Researcher: The target is a rhodanese domain-containing protein from Geobacteraceae: MKYVSALLIILTPSFLSAGQIPTVCHNELASWIKANKKLSIVDIQNAEGFRAHNYDHSLAAGNDPARLKKIAARLRSTKGRVIVVSATGGNDAVHAAESLERGGVQHSRILVLEGGMEAAAKNAACECCKPAQSGKTE

The starting binder is a nanobody, numbered sequentially rather than by an antibody scheme: EVQLVESGGGLVQPGGSLRLSCVGSGRTFSRYSVGWYRQAPGQEPEFLARINTRGATYYADSVKGRFTISRDLAKSTVYLQMDYLKPEDTAVYYCNAYNGITFSEAWGQGTQVTVSS

A model of the two together, with the target as the first chain:
Amino acid sequence: MKYVSALLIILTPSFLSAGQIPTVCHNELASWIKANKKLSIVDIQNAEGFRAHNYDHSLAAGNDPARLKKIAARLRSTKGRVIVVSATGGNDAVHAAESLERGGVQHSRILVLEGGMEAAAKNAACECCKPAQSGKTE
Amino acid sequence: EVQLVESGGGLVQPGGSLRLSCVGSGRTFSRYSVGWYRQAPGQEPEFLARINTRGATYYADSVKGRFTISRDLAKSTVYLQMDYLKPEDTAVYYCNAYNGITFSEAWGQGTQVTVSS
Repeated sequence: MKYVSALLIILTPSFLSAGQIPTVCHNELASWIKANKKLSIVDIQNAEGFRAHNYDHSLAAGNDPARLKKIAARLRSTKGRVIVVSATGGNDAVHAAESLERGGVQHSRILVLEGGMEAAAKNAACECCKPAQSGKTE
Repeated sequence: EVQLVESGGGLVQPGGSLRLSCVGSGRTFSRYSVGWYRQAPGQEPEFLARINTRGATYYADSVKGRFTISRDLAKSTVYLQMDYLKPEDTAVYYCNAYNGITFSEAWGQGTQVTVSS
């Protein structure tokens, strides 16, 4: 009986919630938008970044957990993909995606914009089938 | 391809007003998010204001309450109304436009604004 109780403690939901969040390249996201695919865009950039560049019809969450929670509540009853947009597509985007999932947005719907708005705003300098060009400083 | 032409810059006394215009060429200008930036010599460019394709407006704190961005779709023109101008507003003002799907981007040539003390 002891090995059953020890394994359950280790396998608590916190480990499962740290699962992999897939990414989407800005070129592919643009093609989905042009094709009128059902999707929602959650932008977590700070005010400066958001004012500089944002996707049309973005839900502006900023770095505000309460706003992100309200957005999750709105989105859990919708269909289609949920794209998390940050400045760089780093850990903040992953954490926001995990918060949306905890708020009831299905894991399978959630994607992170690869390279964030910085990659997208360079306007196709980084295509999905190419290695990431961000940080190229030769 | 969108091209942008700014106008309306010039010399104005402190406390005065100017209206800058950004005329967009091309059939799709209405689908662009349009903003204004300025750059003084030796300084980095500063964001001022933006109007998106849905008409939502955003302002830098430094100009909120003094500057107003607006859009006339029929004239393919975005305006920046600048009131209560100060010597520190002296800069070259640039219009910027990007497509909110692809982020294809255009810049105008700039228009000089000088506020003499």

Where does it sit?

Modeller: Its CDR2 and nearby framework meet the target's helical Phe50 and Arg51 and the following loop, His53 to His57. CDR3 touches that loop and the target helices bearing Ala30, Ile33, Lys34, Met117, Ala120 and Ala121. All structures and outcomes here are computed, not measured. Each step is compared with the baseline, the best design so far.

Researcher: Binder Ser104, in CDR3, has no stable contact. Does p.Ser104Ala enhance binding?

Modeller: Yes, predicted binding is enhanced, and this becomes the baseline. Alanine only grazes target Ala124, so contacts explain little of the gain.

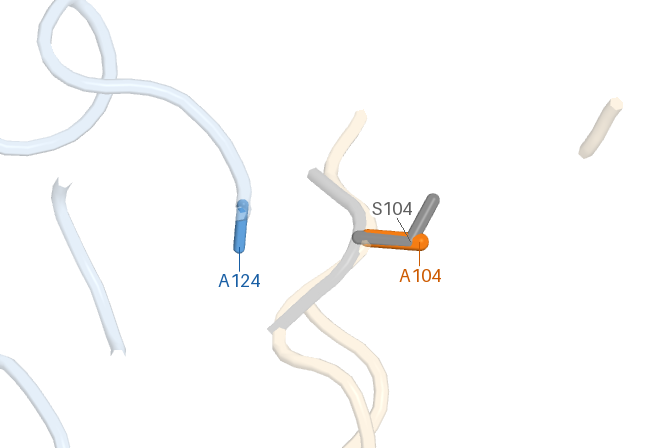
p.Ser104Ala near target Ala124, with the old binder overlaid on the new pose: old side chain gray, new orange, target blue. Here and below, any dashes link polar atoms that lie close in one sampled model; only those that persist from model to model count as bonds in the text.

Researcher: In CDR3, Tyr98 packs against target Ala52 and His53 and hydrogen-bonds to target Asn54's backbone, while Gly100 makes a backbone hydrogen bond with target Asp56. Is p.Tyr98Val with p.Gly100Leu better or worse?

Modeller: Far worse in the prediction, with no reliable pose. Valine lacks tyrosine's ring and hydroxyl, but this step cannot separate the substitutions.

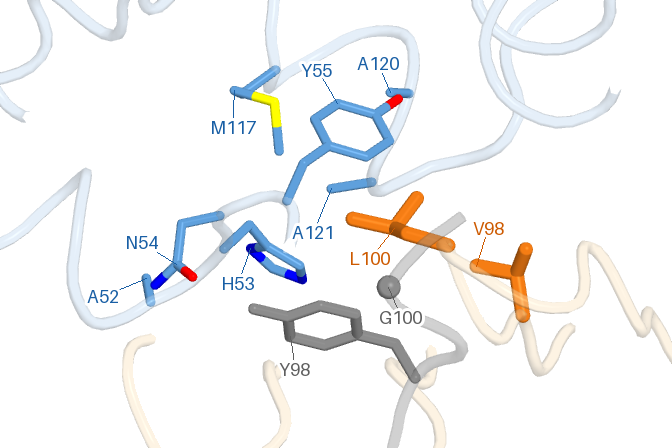
p.Tyr98Val and p.Gly100Leu by target Ala52 to Tyr55.

Researcher: CDR3's Thr102 brushes target Ala30, Lys34 and Ala124. Its neighbour Phe103 rests on target His53 to Tyr55, Met117, Ala120, Ala121 and Ala124. Keep or toss p.Thr102Lys with p.Phe103Arg?

Modeller: Toss; predicted binding falls sharply and the pose is uncertain. Positive charges probably suit this largely nonpolar patch badly, though either substitution could be responsible.

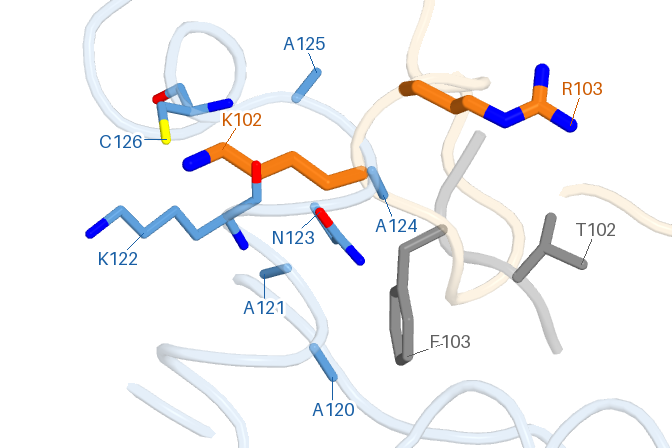
p.Thr102Lys and p.Phe103Arg overlaid on the earlier pose, near target Ala120 to Cys126.

Researcher: Binder Arg54, in CDR2, packs against and hydrogen-bonds to target His57. Is the binder improved by p.Arg54Glu?

Modeller: It appears not; predicted binding is about the same, so the baseline stays. Glutamate makes both kinds of contact, suggesting positive charge is unnecessary here. Binder Gly100 loses its backbone bond with no evident net cost.

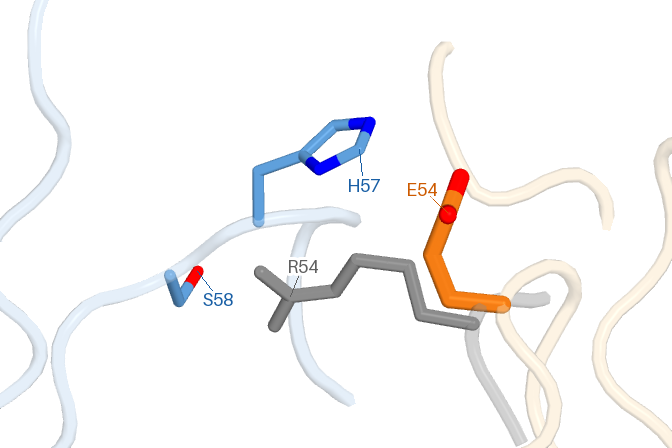
p.Arg54Glu beside target His57 and Ser58.

Researcher: Can I order p.Thr102Leu, replacing that light touch on target Ala30, Lys34 and Ala124, without losing binding?

Modeller: No, expect a large drop. Leucine still only skims target Ala30 and Lys34, and the pose shifts. Binder Tyr98 and Glu105 gain hydrogen bonds while Gly100 loses its own. The extra bulk may disturb how CDR3 sits, but the contacts give no clear cause.

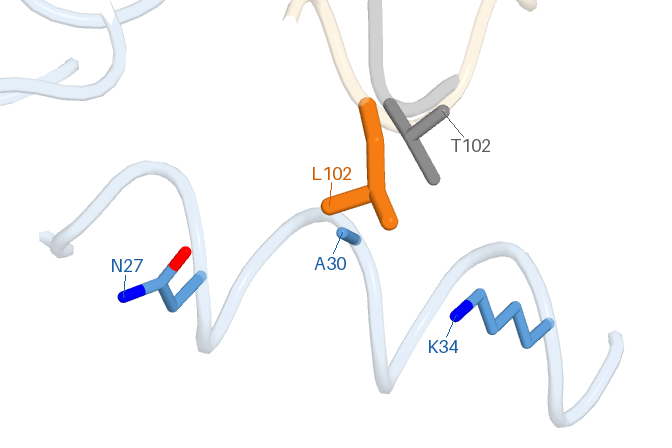
p.Thr102Leu near target Asn27, Ala30 and Lys34.

Researcher: In CDR2, Arg54 holds target His57, and Ala56 has no lasting contact. Does p.Arg54Glu with p.Ala56Ser enhance binding?

Modeller: Yes, the prediction improves, and both enter the baseline. Glu54 packs against target Asp56 and His57 and bonds to the latter's backbone, despite Asp56's like charge. Binder Asn52 and Glu105 gain hydrogen bonds to target Asn54 and His53 respectively, while Gly100's disappears. Since glutamate alone was neutral, serine seems to matter, perhaps by shaping CDR2, as it makes no stable contact itself.

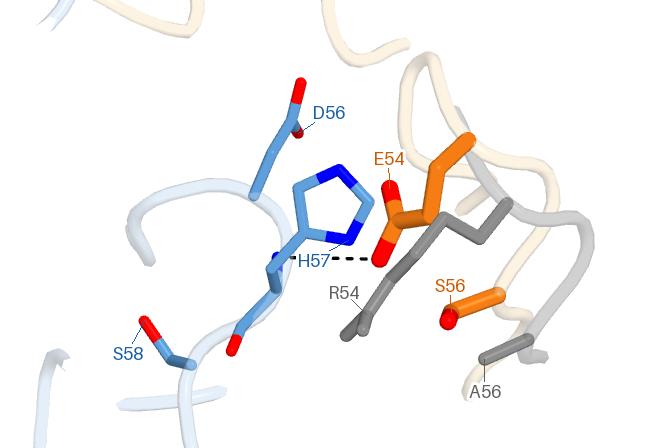
p.Arg54Glu and p.Ala56Ser near target Asp56 to Ser58.

Researcher: Binder Asn52, in CDR2, now bonds to target Asn54, and Phe103 covers target His53 to Tyr55, Met117, Ala120 and Ala121. Better or worse with p.Asn52Leu and p.Phe103Lys?

Modeller: Much worse as modelled, without a dependable pose. The pair removes a hydrogen-bonding amide and puts charge on a hydrophobic patch; either could hurt.

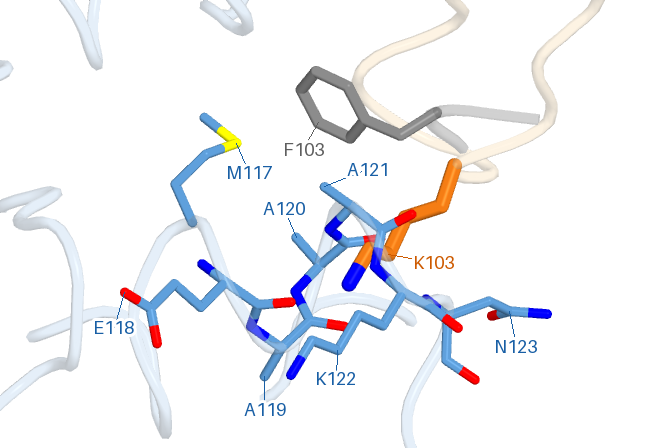
p.Phe103Lys overlaid on the earlier pose, near target Met117 to Asn123.

Researcher: CDR3's Ile101 lies against target Ala30, Ile33 and Lys34. Keep or toss p.Ile101Phe?

Modeller: Toss; predicted binding worsens. The ring retains target Ile33 and Lys34 but misses Ala30, so a flat aromatic probably fits this helix face less well.

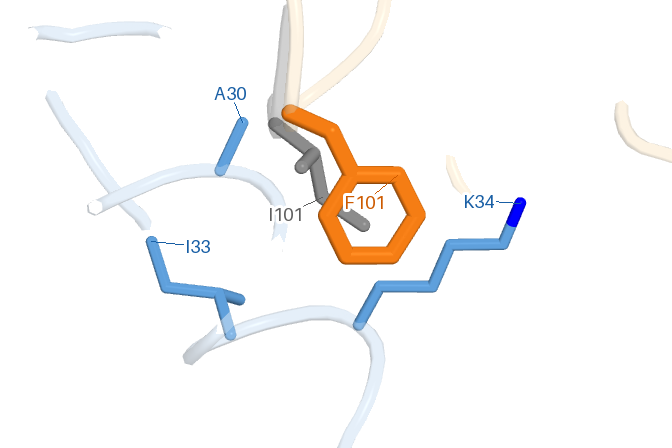
p.Ile101Phe against target Ala30, Ile33 and Lys34.

Researcher: Binder Gly100 now just brushes target Tyr55 and Asp56. Is p.Gly100Leu alone an improvement?

Modeller: It appears so; predicted binding improves, giving a new baseline. Leucine packs against target Asn54, Tyr55, Met117 and Ala121, probably filling hydrophobic space that glycine cannot. Binder Phe103 moves from target His53 and Asn54 towards His26 and Asn27. In CDR2, Arg50 gains a bond to target Ala52's backbone, and Thr53 loses its packing on target Asp56.

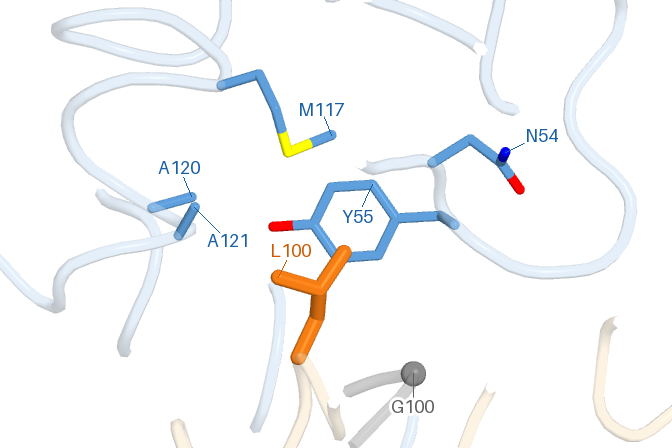
p.Gly100Leu among target Asn54, Tyr55, Met117 and Ala121.

Researcher: Binder Ile101 still sits on target Ala30, Ile33 and Lys34. Can I safely order p.Ile101Trp?

Modeller: No, binding is expected to drop steeply, and no convincing pose emerges. As with phenylalanine, the ring is probably too bulky.

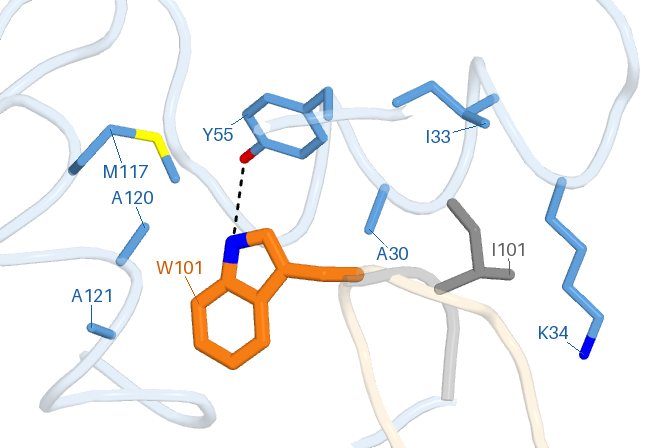
p.Ile101Trp near target Ala30, Ile33, Lys34 and Tyr55.

Researcher: Binder Tyr98 holds target His53 and Asn54's backbone, and Ile101 that same helix face. Does p.Tyr98Val with p.Ile101Leu enhance binding?

Modeller: No, predicted binding is greatly diminished, with no trustworthy pose. Both poor designs containing Val98 lose tyrosine's ring and hydroxyl, making it the suspect, though this step alone cannot settle that.

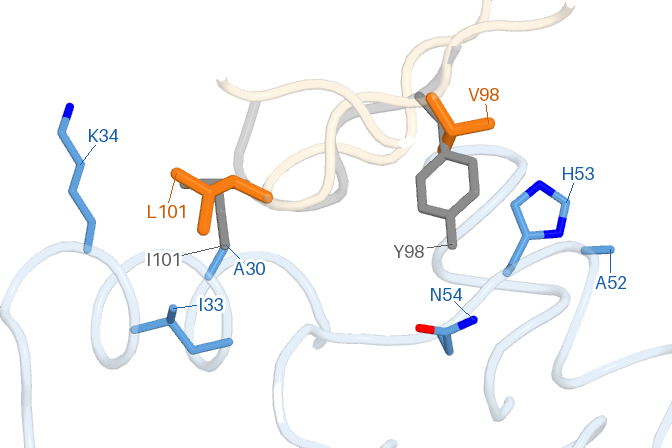
p.Tyr98Val and p.Ile101Leu near target Ala30, Ile33, Lys34 and Ala52 to Asn54.

Researcher: Binder Leu100 nestles among target Asn54, Tyr55, Met117 and Ala121. Is p.Leu100Phe better or worse?

Modeller: Far worse, by the prediction. Phenylalanine lies against target Asp56 instead, and binder Phe103 swings from target His26, Asn27 and Ala30 back to His53 through Tyr55. The rigid ring apparently cannot use leucine's space.

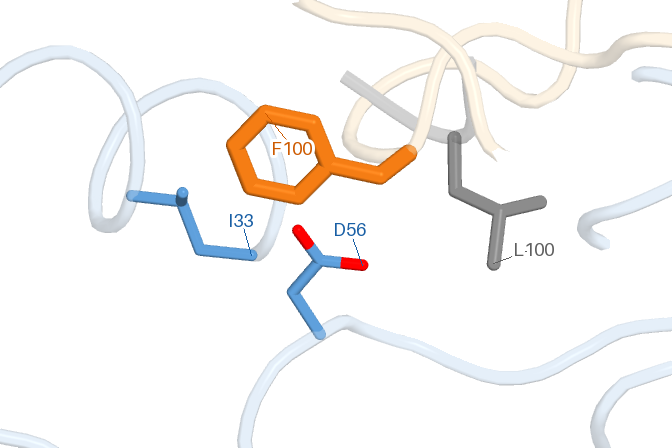
p.Leu100Phe with the old binder overlaid on the new pose, near target Ile33 and Asp56.

Researcher: Keep or toss p.Ile101Leu alone, where isoleucine meets target Ala30, Ile33 and Lys34?

Modeller: Either; predicted binding is essentially unchanged, and the baseline keeps isoleucine. Leucine retains those contacts and adds a hydrogen bond from its backbone to target Lys34, while binder Phe103 loses target Ala30. A similarly sized aliphatic seems sufficient, which points to p.Tyr98Val as the problem in their pairing.

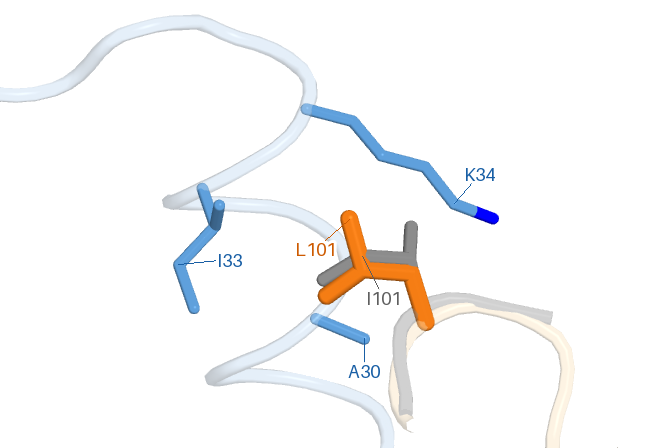
p.Ile101Leu against target Ala30, Ile33 and Lys34.

Researcher: CDR2's Thr53 hydrogen-bonds to target Asp56, and Tyr98 engages target His53 and Asn54. Is the binder improved by p.Thr53His with p.Tyr98Asn?

Modeller: It appears not; modelled binding worsens greatly and the pose is unresolved. Asparagine probably lacks tyrosine's reach and packing surface, but the new histidine may also contribute.

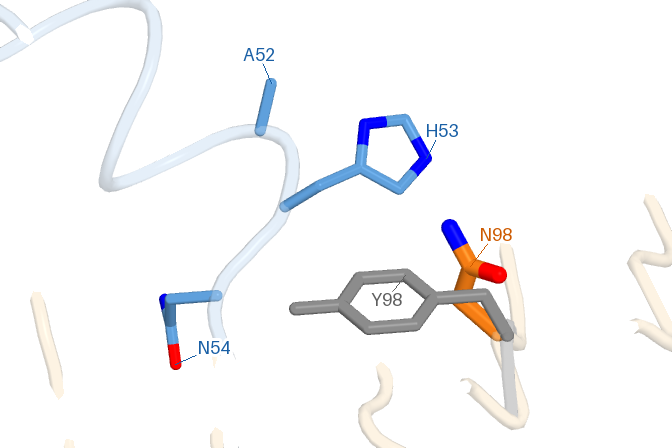
p.Tyr98Asn overlaid on the earlier pose, by target Ala52 to Asn54.

Researcher: Binder Phe103 now rests on target His26, Asn27, Ala30 and Asn123. Can I order p.Phe103Trp without losing binding?

Modeller: No, a large loss is predicted. Tryptophan settles on target His53, Tyr55, Met117, Ala120 and Ala121, overlapping binder Leu100's patch. Leu100 loses target Asn54 and Ile101 loses target Ala30, suggesting the larger ring crowds them.

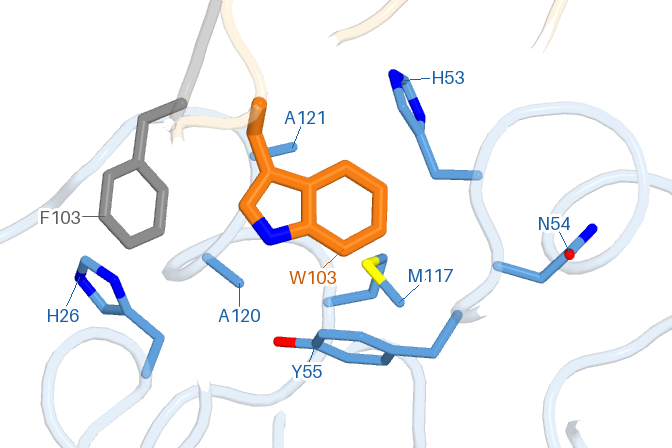
p.Phe103Trp near target His53, Tyr55, Met117, Ala120 and Ala121.

Researcher: In CDR3, Leu100 packs against target Asn54, Tyr55, Met117 and Ala121, and Glu105 bonds to target His53. Does p.Leu100Phe with p.Glu105His enhance binding?

Modeller: No, it is much diminished in the prediction. The pose shifts, Phe100 retains only target Tyr55, and His105 finds no stable partner. Binder Ile101 and Phe103 also shed contacts. Phe100 was damaging alone, so histidine's share is unclear.

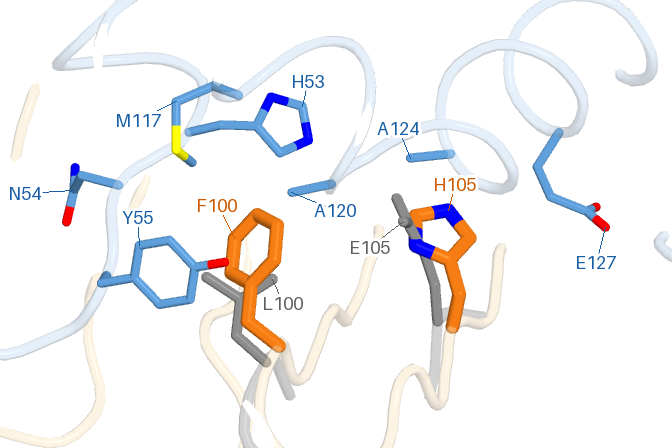
p.Leu100Phe and p.Glu105His with the old binder overlaid on the new pose, near target His53 to Tyr55 and Met117.

Researcher: CDR2's Tyr58 leans on target Phe50, while Tyr98 packs against target His53 and bonds to Asn54's backbone. Better or worse with p.Tyr58Trp and p.Tyr98Phe?

Modeller: Predicted binding is far worse, with no credible pose. Losing Tyr98's hydroxyl may matter, but so may tryptophan's bulk.

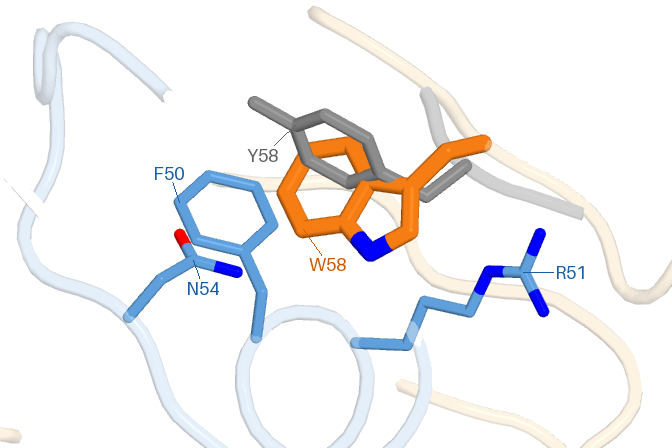
p.Tyr58Trp overlaid on the earlier pose, near target Phe50, Arg51 and Asn54.

Researcher: Keep or toss p.Phe103Ser, replacing the ring against target His26, Asn27, Ala30 and Asn123?

Modeller: Toss; predicted binding falls heavily. Serine touches only target Asn123, and binder Glu105 loses its bond to target His53. Serine is probably too small to cover this surface.

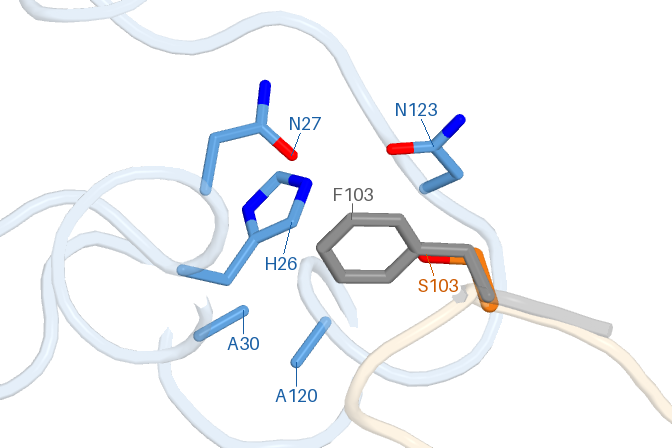
p.Phe103Ser near target His26, Asn27, Ala30 and Asn123.

Researcher: Which design is best overall?

Modeller: The one carrying p.Arg54Glu, p.Ala56Ser, p.Gly100Leu and p.Ser104Ala, predicted to bind far better than the start, with a confidently modelled interface: EVQLVESGGGLVQPGGSLRLSCVGSGRTFSRYSVGWYRQAPGQEPEFLARINTEGSTYYADSVKGRFTISRDLAKSTVYLQMDYLKPEDTAVYYCNAYNLITFAEAWGQGTQVTVSS

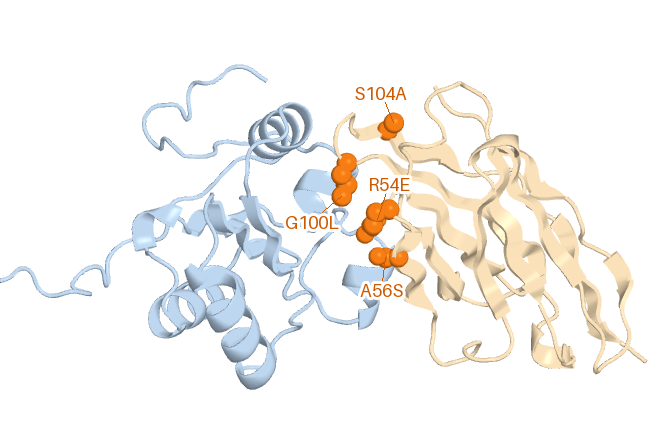
The final complex, target pale blue and binder pale orange, with side chains that differ from the start as orange spheres.

Researcher: What does this target want from a binder?

Modeller: The predictions favor closely fitted hydrophobic residues in CDR3: Leu100 against target Tyr55, Met117 and Ala121; isoleucine or leucine at 101 against target Ala30, Ile33 and Lys34; and Phe103 by target His26, Asn27, Ala30 and Asn123. They also favor retaining Tyr98 against target His53 and Asn54, although it was only replaced in pairs, with Thr102 and Ala104 staying small.

Polar binder residues line the target's loop: Asn52 bonds to Asn54, Thr53 to Asp56, Glu54 to His57 and Glu105 to His53. Glu54 is favored together with binder Ser56. Binder Phe47, Arg50 and Tyr59 hold target Arg51, and Tyr58 meets target Phe50, though none of these was tested alone.

The predictions disfavor aromatics at binder positions 100 and 101, leucine at 102, and tryptophan or serine at 103. Positive charge at 103 also looks risky, on evidence from paired substitutions only.